The target was a bacterial SET domain-containing protein. Its binding site was a largely nonpolar surface formed by short helical segments and the neighbouring strands and loops.

Target sequence: MVIAETDSRFEVRPSGVPGAGAGLFARVDLPAGAELEVVGVLVERDSPPDFCSHFADCHKFRVGEKWLLVPLGFGGMVNHSDAPNTTHHVRGDRVFLRTLRPVAAGEELFLCYAPAARTRMGLI

The starting design was a three-helix minibinder of 64 residues: SQDEKDVATILKLFKGYRQQFRLMGKSEEEYLKFLKDILRGPYDKEHWRKMVKNSPELQEILNQ

In silico complex, binder last:
Amino acid sequence: MVIAETDSRFEVRPSGVPGAGAGLFARVDLPAGAELEVVGVLVERDSPPDFCSHFADCHKFRVGEKWLLVPLGFGGMVNHSDAPNTTHHVRGDRVFLRTLRPVAAGEELFLCYAPAARTRMGLI
Amino acid sequence: SQDEKDVATILKLFKGYRQQFRLMGKSEEEYLKFLKDILRGPYDKEHWRKMVKNSPELQEILNQ
């Protein structure tokens, strides 16, 4: 990955969710409102690059009407929960995860995936 | 050209997927198979086939 994983507040470990493989964890205590930029590749919807991203079992983020951010690195390692401790928001062409409440060191981070993404990934 | 832009974007995705596979504890062999499956996969449209055939970078992956 050209965009480096330089944020020491996070680490990847085996997920506490059975069958989920890896997950993203806080390495330190995080306050509510702490942010992590989702690094990745912007692809145009329904383009050949978007087709390639369908083979990856990961949530993609909408960026405007035409684009998807395919999350890579830490932002690509956040698993789904119906009771998440993060949410996402878009600023221009960039996507950020934000903690909804304080997150303790060692706690796994979760996002609630959009319904369409959950359907594509077999979560509903 | 649009094809050149698409290939460049695909190559960026492939580099990112390598890192994702390593983070998940998957092997380089599994990663290479994943890429080849994408390039040979069921998305069998004439434009896709032509783009893959005409891209030295994508052909190099298929020949590994």

The binder's first helix ran from the target's Pro48 and Pro49, past Val41, to Leu72 and Met77. Its other two helices covered the target's Pro48, Phe51, Cys52 and Phe55. All structures, and all verdicts on binding, were computed rather than measured.

Round 1 changed the binder's Tyr17 to Met and Phe34 to Ile, and the result was expected to be a weaker binder than the starting design. Tyr17 had rested against the target's Ala56 and Leu72, whereas methionine reached only Phe55. Isoleucine kept neither of Phe34's contacts, with target Phe55 and Ala56. Two aromatic rings had gone at once, so neither loss could be blamed alone. The starting design remained the running best.

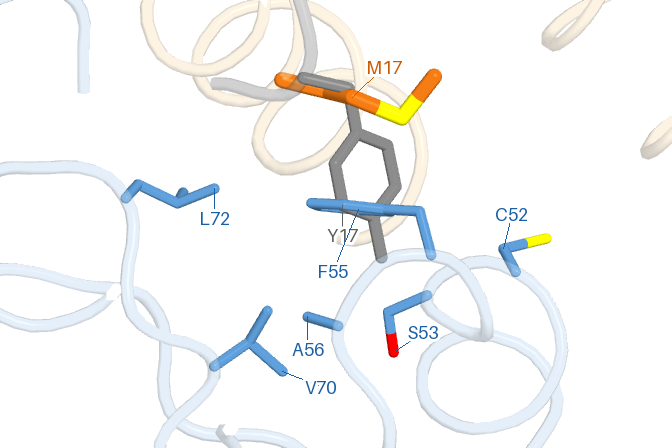
Tyr17 to Met, with the old side chain in gray, the new one in orange, and target residues including Phe55, Ala56 and Leu72 in blue. Throughout, dashed lines are the polar contacts of just the one model drawn; some don't hold up in repeat predictions, and the text doesn't count them.

In round 2, Tyr17 to Phe and Leu23 to Arg gave what was expected to be a stronger binder. Phenylalanine, which is tyrosine without the hydroxyl, held on to target Ala56 and Leu72 and added Ser53. Arginine lay against target Gly73 and Met77 as leucine had, and also hydrogen-bonded to the backbone of Leu72. Its long carbon stem and polar tip let it do both jobs. Either substitution could have supplied the gain, and both were carried forward.

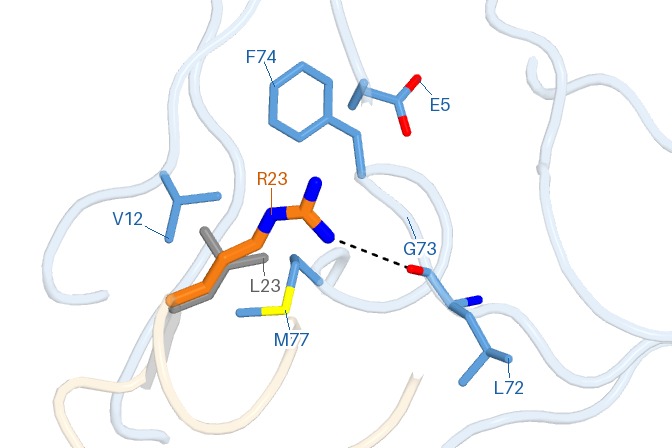
Leu23 to Arg, beside the target's Leu72, Gly73 and Met77.

Round 3 paired Ile10 to Val with Tyr43 to Gly. This design was expected to be a much weaker binder than the running best and was dropped. Valine, one carbon smaller, still met target Pro49 and Cys52 but no longer Pro48. Glycine only grazed target Phe51, where the tyrosine ring had sat. Glycine also tends to destabilize helices, which may have added to the cost.

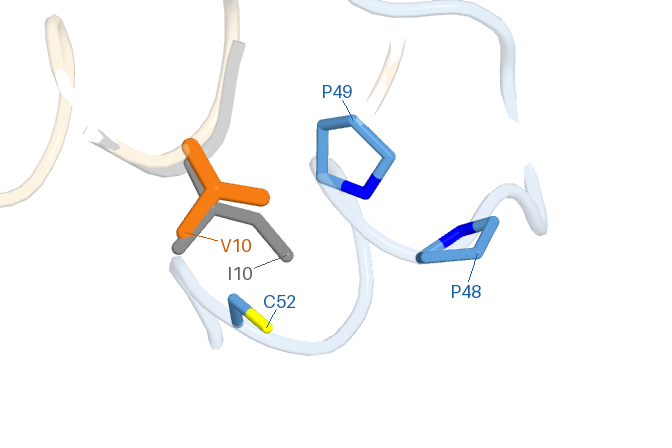
Ile10 to Val, with target Pro48, Pro49 and Cys52.

Round 4 made a single substitution, Asp6 to Asn, and a far weaker binder was expected. Both side chains touched target Pro48 and Pro49, so the local contacts did not explain the drop. Farther along the helix, the binder's Gln20 lost its hydrogen bond to the backbone of target Gly73, and Phe17 shifted from target Ala56 to Phe55. Removing the negative charge may have altered how the helix sat. Asp6 stayed.

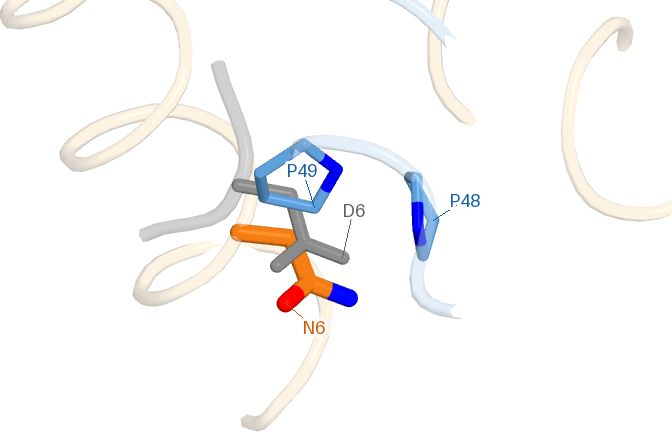
Asp6 to Asn, next to the target's Pro48 and Pro49.

Phe34 to Trp and Tyr43 to Met followed in round 5, yielding a design expected to be a much weaker binder. The bulkier tryptophan kept target Phe55 but lost Ala56, and methionine found no lasting contact to replace tyrosine's with target Phe51. The binder's Arg23 also lost its hydrogen bond. A larger ring apparently did not mean a closer fit, and neither substitution was kept.

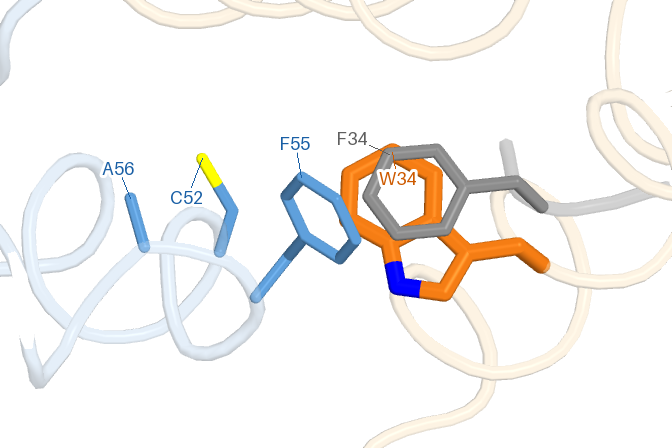
Phe34 to Trp, near target Cys52, Phe55 and Ala56.

Round 6 tried Phe17 to Tyr with Tyr43 to Trp. The pair was expected to make a weaker binder and was set aside. The restored hydroxyl hydrogen-bonded to the backbone of target Cys52, and the ring traded Ala56 for Phe55. Tryptophan merely brushed target Phe51 and His54, while the binder's Arg23, Phe34 and Ile38 each lost a contact. The new hydrogen bond seemingly could not pay for looser packing.

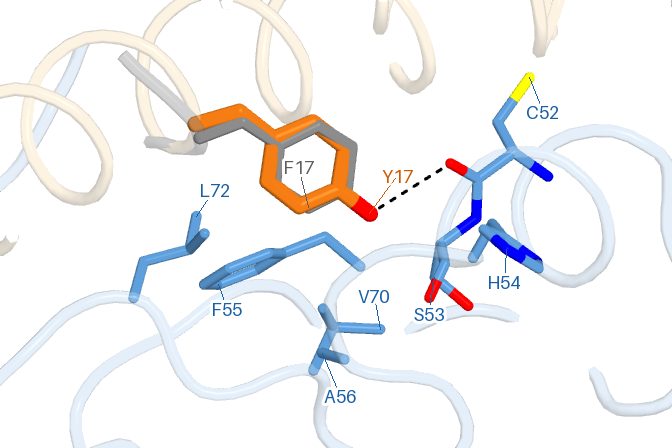
Phe17 to Tyr, among the target's Cys52, Ser53, Phe55 and Leu72.

Round 7 combined Asp6 to Asn with Phe17 to Tyr, and the expectation was a far weaker binder. Asparagine stayed on target Pro48 and Pro49, and tyrosine again bonded to the backbone of Cys52, but the binder's Gln20 and Arg23 both lost their hydrogen bonds to the target. Round 4 suggested that the asparagine alone could account for a drop this large. The running best was unchanged.

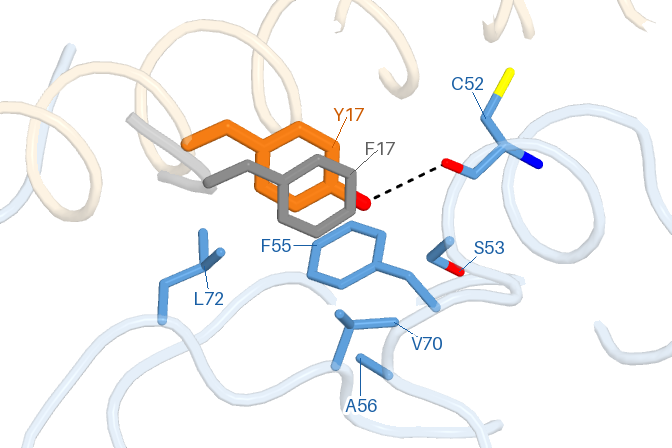
Phe17 to Tyr, shown with target Cys52, Phe55, Ala56 and Leu72.

With Phe17 to Ser and Phe34 to Leu, the design in round 8 was expected to be a weaker binder. Between them, the two rings had covered target Ser53, Phe55, Ala56 and Leu72, whereas their replacements each reached only Phe55. As in round 1, smaller side chains probably left this nonpolar patch underfilled. Both phenylalanines were retained.

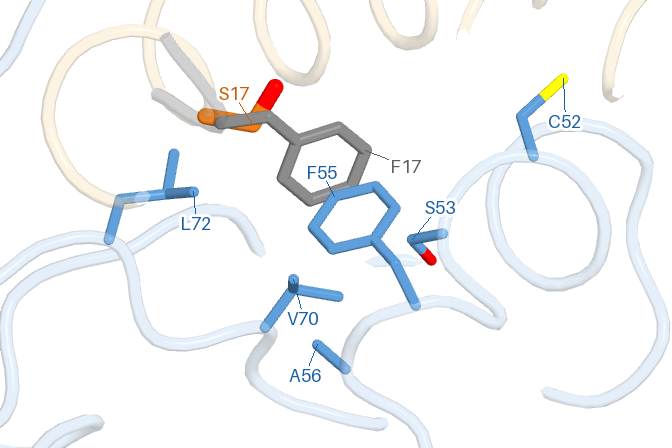
Phe17 to Ser, with the target's Ser53, Phe55, Ala56 and Leu72.

Round 9 changed only Pro42 to Leu, which was expected to give a stronger binder. Proline had touched target Phe55, while leucine settled against Pro48, Phe51 and Cys52. Nearby, the binder's Lys45 gained target Phe51 and its Trp48 gained target Ser47. Leucine's branched, oily side chain suits such a surface, and the added packing apparently outweighed the loss of Gln20's hydrogen bond to target Gly73. This design became the running best.

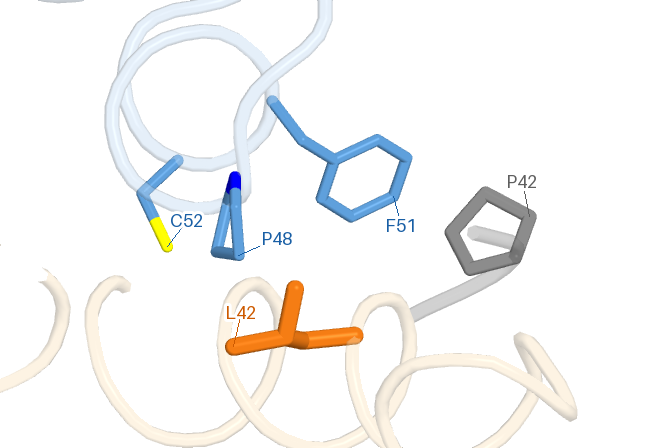
Pro42 to Leu, with the old binder laid onto the new pose beside target Pro48, Phe51 and Cys52.

In round 10, Phe17 to Tyr and Leu42 to Pro produced what was expected to be a weaker binder. Proline gave up leucine's contacts and only skimmed target Phe55, and the binder's Lys45 and Trp48 came away from target Phe51. Tyrosine bonded to the backbone of target Cys52 and the binder's Gln20 regained its bond, yet packing again seemed to matter more. Neither reversal was adopted.

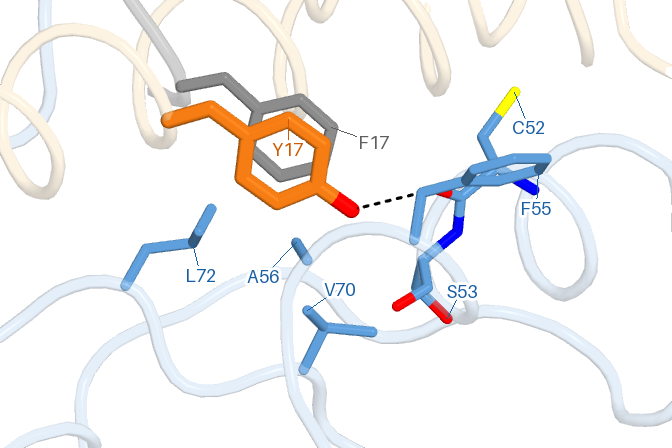
Phe17 to Tyr, alongside target Cys52, Ala56 and Leu72.

Round 11 introduced Lys12 to Gly and Leu42 to Ile. A much weaker binder was expected, so the running best stood. Glycine lost the contact that lysine had made with target Val41, while isoleucine touched the same target residues as leucine. That pointed toward the glycine, though isoleucine branches closer to the backbone and might also have fitted less well.

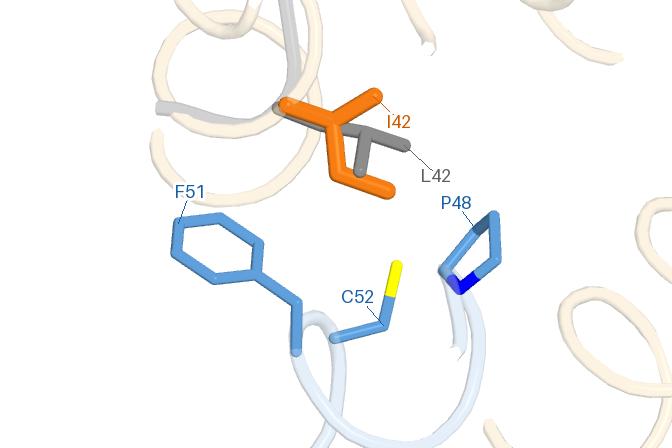
Leu42 to Ile, facing the target's Pro48, Phe51 and Cys52.

Thr9 to Ile and Trp48 to Ile, in round 12, were expected to make a far weaker binder and were discarded. Threonine had sat on target Pro49, and tryptophan had spanned target Ser47, Pro48 and Phe51. The variant could not be placed reliably on the target, so there were no new contacts to interpret. Losing the broad tryptophan ring was a plausible cause, but it was not tested alone.

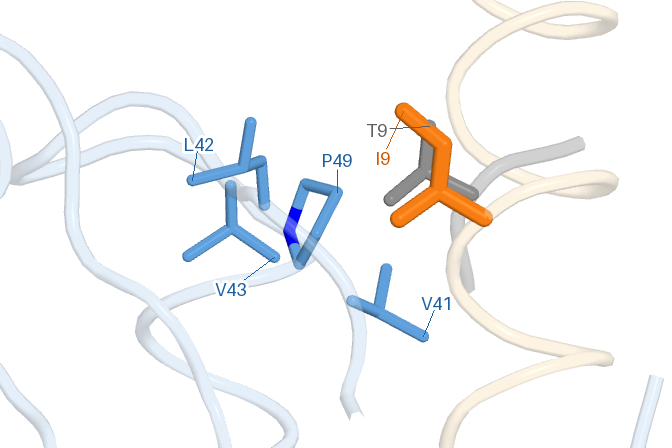
Thr9 to Ile, with target Val41, Val43 and Pro49.

Round 13 changed Asp6 to Glu and Leu42 to Tyr, for a design expected to be a much weaker binder. Glutamate preserved the charge and the contacts with target Pro48 and Pro49. Tyrosine made no stable contact where leucine had met target Pro48, Phe51 and Cys52, perhaps because its rigid ring did not fit there. The longer acid may also have contributed, and both were rejected.

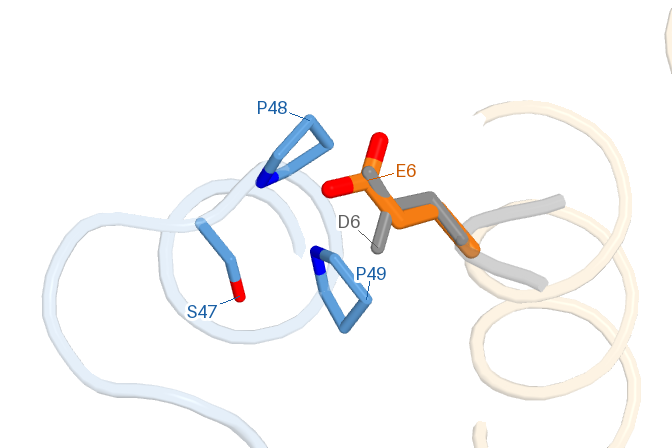
Asp6 to Glu, near the target's Ser47, Pro48 and Pro49.

Round 14 brought Lys12 to Arg and Arg40 to Asn, and this variant was expected to be a stronger binder. Arginine leaned on target Val41 as lysine had, and binder position 40 had no consistent contact before or after, so neither site explained the gain directly. Elsewhere, the binder's Phe17 moved from target Phe55 to Ala56, Phe34 picked up target Ala56, and Ile38 picked up target Phe55, suggesting a subtle resettling. Both substitutions entered the running best.

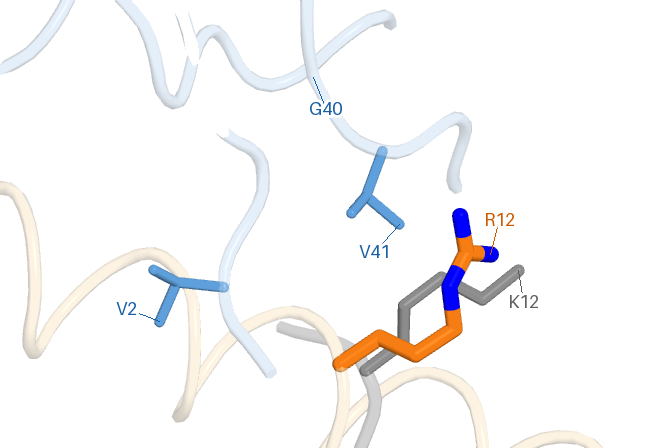
Lys12 to Arg, beside target Val2, Gly40 and Val41.

In round 15, Asp6 to Asn came with Leu35 to Glu. The outcome was expected to be a far weaker binder and was not kept. Asparagine still touched target Pro48 and Pro49, and neither residue at binder position 35 engaged the target steadily. Despite some new contacts elsewhere, the binder's Arg12, Phe34 and Ile38 lost target Val41, Ala56 and Phe55, respectively. Asparagine was again a likely cause, and glutamate may have disturbed the binder's own packing.

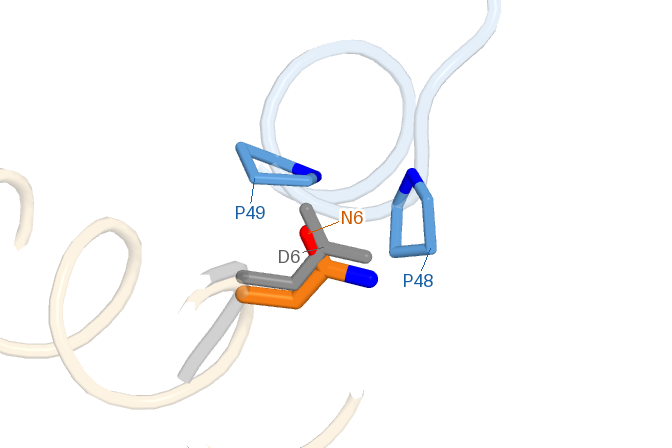
Asp6 to Asn, shown against target Pro48 and Pro49.

Round 16 tested Leu13 to Tyr and Phe34 to His, which together were expected to give a much weaker binder. Leucine had nestled among target Val41, Val43, Pro49 and Val70, and phenylalanine had covered target Phe55 and Ala56. No trustworthy arrangement of the new complex emerged, so crowding by tyrosine and the polarity of histidine remained only possible explanations. Neither was carried forward.

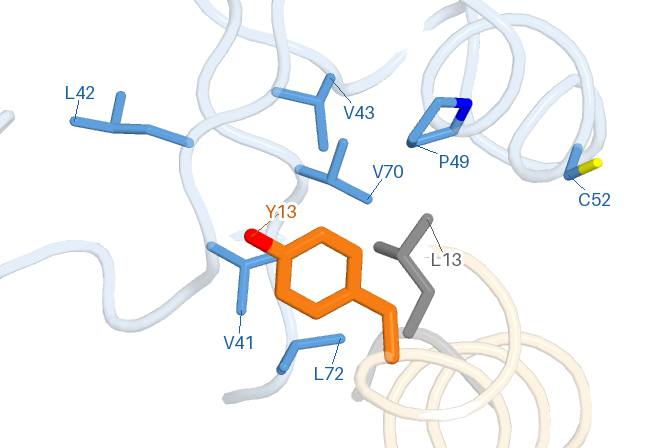
Leu13 to Tyr, among the target's Val41, Val43, Pro49 and Val70.

The best design overall came from round 14 and carried Lys12 to Arg, Tyr17 to Phe, Leu23 to Arg, Arg40 to Asn and Pro42 to Leu. It was expected to be a far stronger binder than the starting design, and its interface was predicted with confidence.

Final sequence: SQDEKDVATILRLFKGFRQQFRRMGKSEEEYLKFLKDILNGLYDKEHWRKMVKNSPELQEILNQ

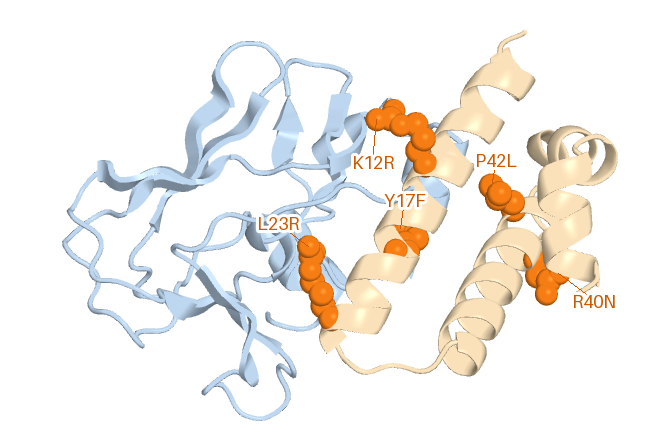
The whole final complex, with the target in pale blue, the binder in pale orange, and side chains that differ from the start as orange spheres.

Against this target, the predictions favored well-fitted nonpolar packing. On the binder's first helix, that meant Ile10 on the target's two prolines, Leu13 among its valines, and Phe17 against its Ala56 and Leu72. From the other helices, Phe34 and Ile38 covered target Phe55, while Leu42 and Trp48 covered target Pro48 and Phe51. Longer polar side chains completed the interface, with Arg12 resting on target Val41 and Gln20 and Arg23 bonding to the target backbone at Gly73 and Leu72.

The firmest preferences, each isolated by a single substitution, were leucine over proline at binder position 42 and aspartate over asparagine at 6. Paired substitutions argued more tentatively against glycine at 12 or 43, smaller side chains at 10 or 48, tyrosine at 13 or 42, and replacing either Phe17 or Phe34. Designs that gained a hydrogen bond through Tyr17 while losing contacts elsewhere were consistently predicted to bind more weakly.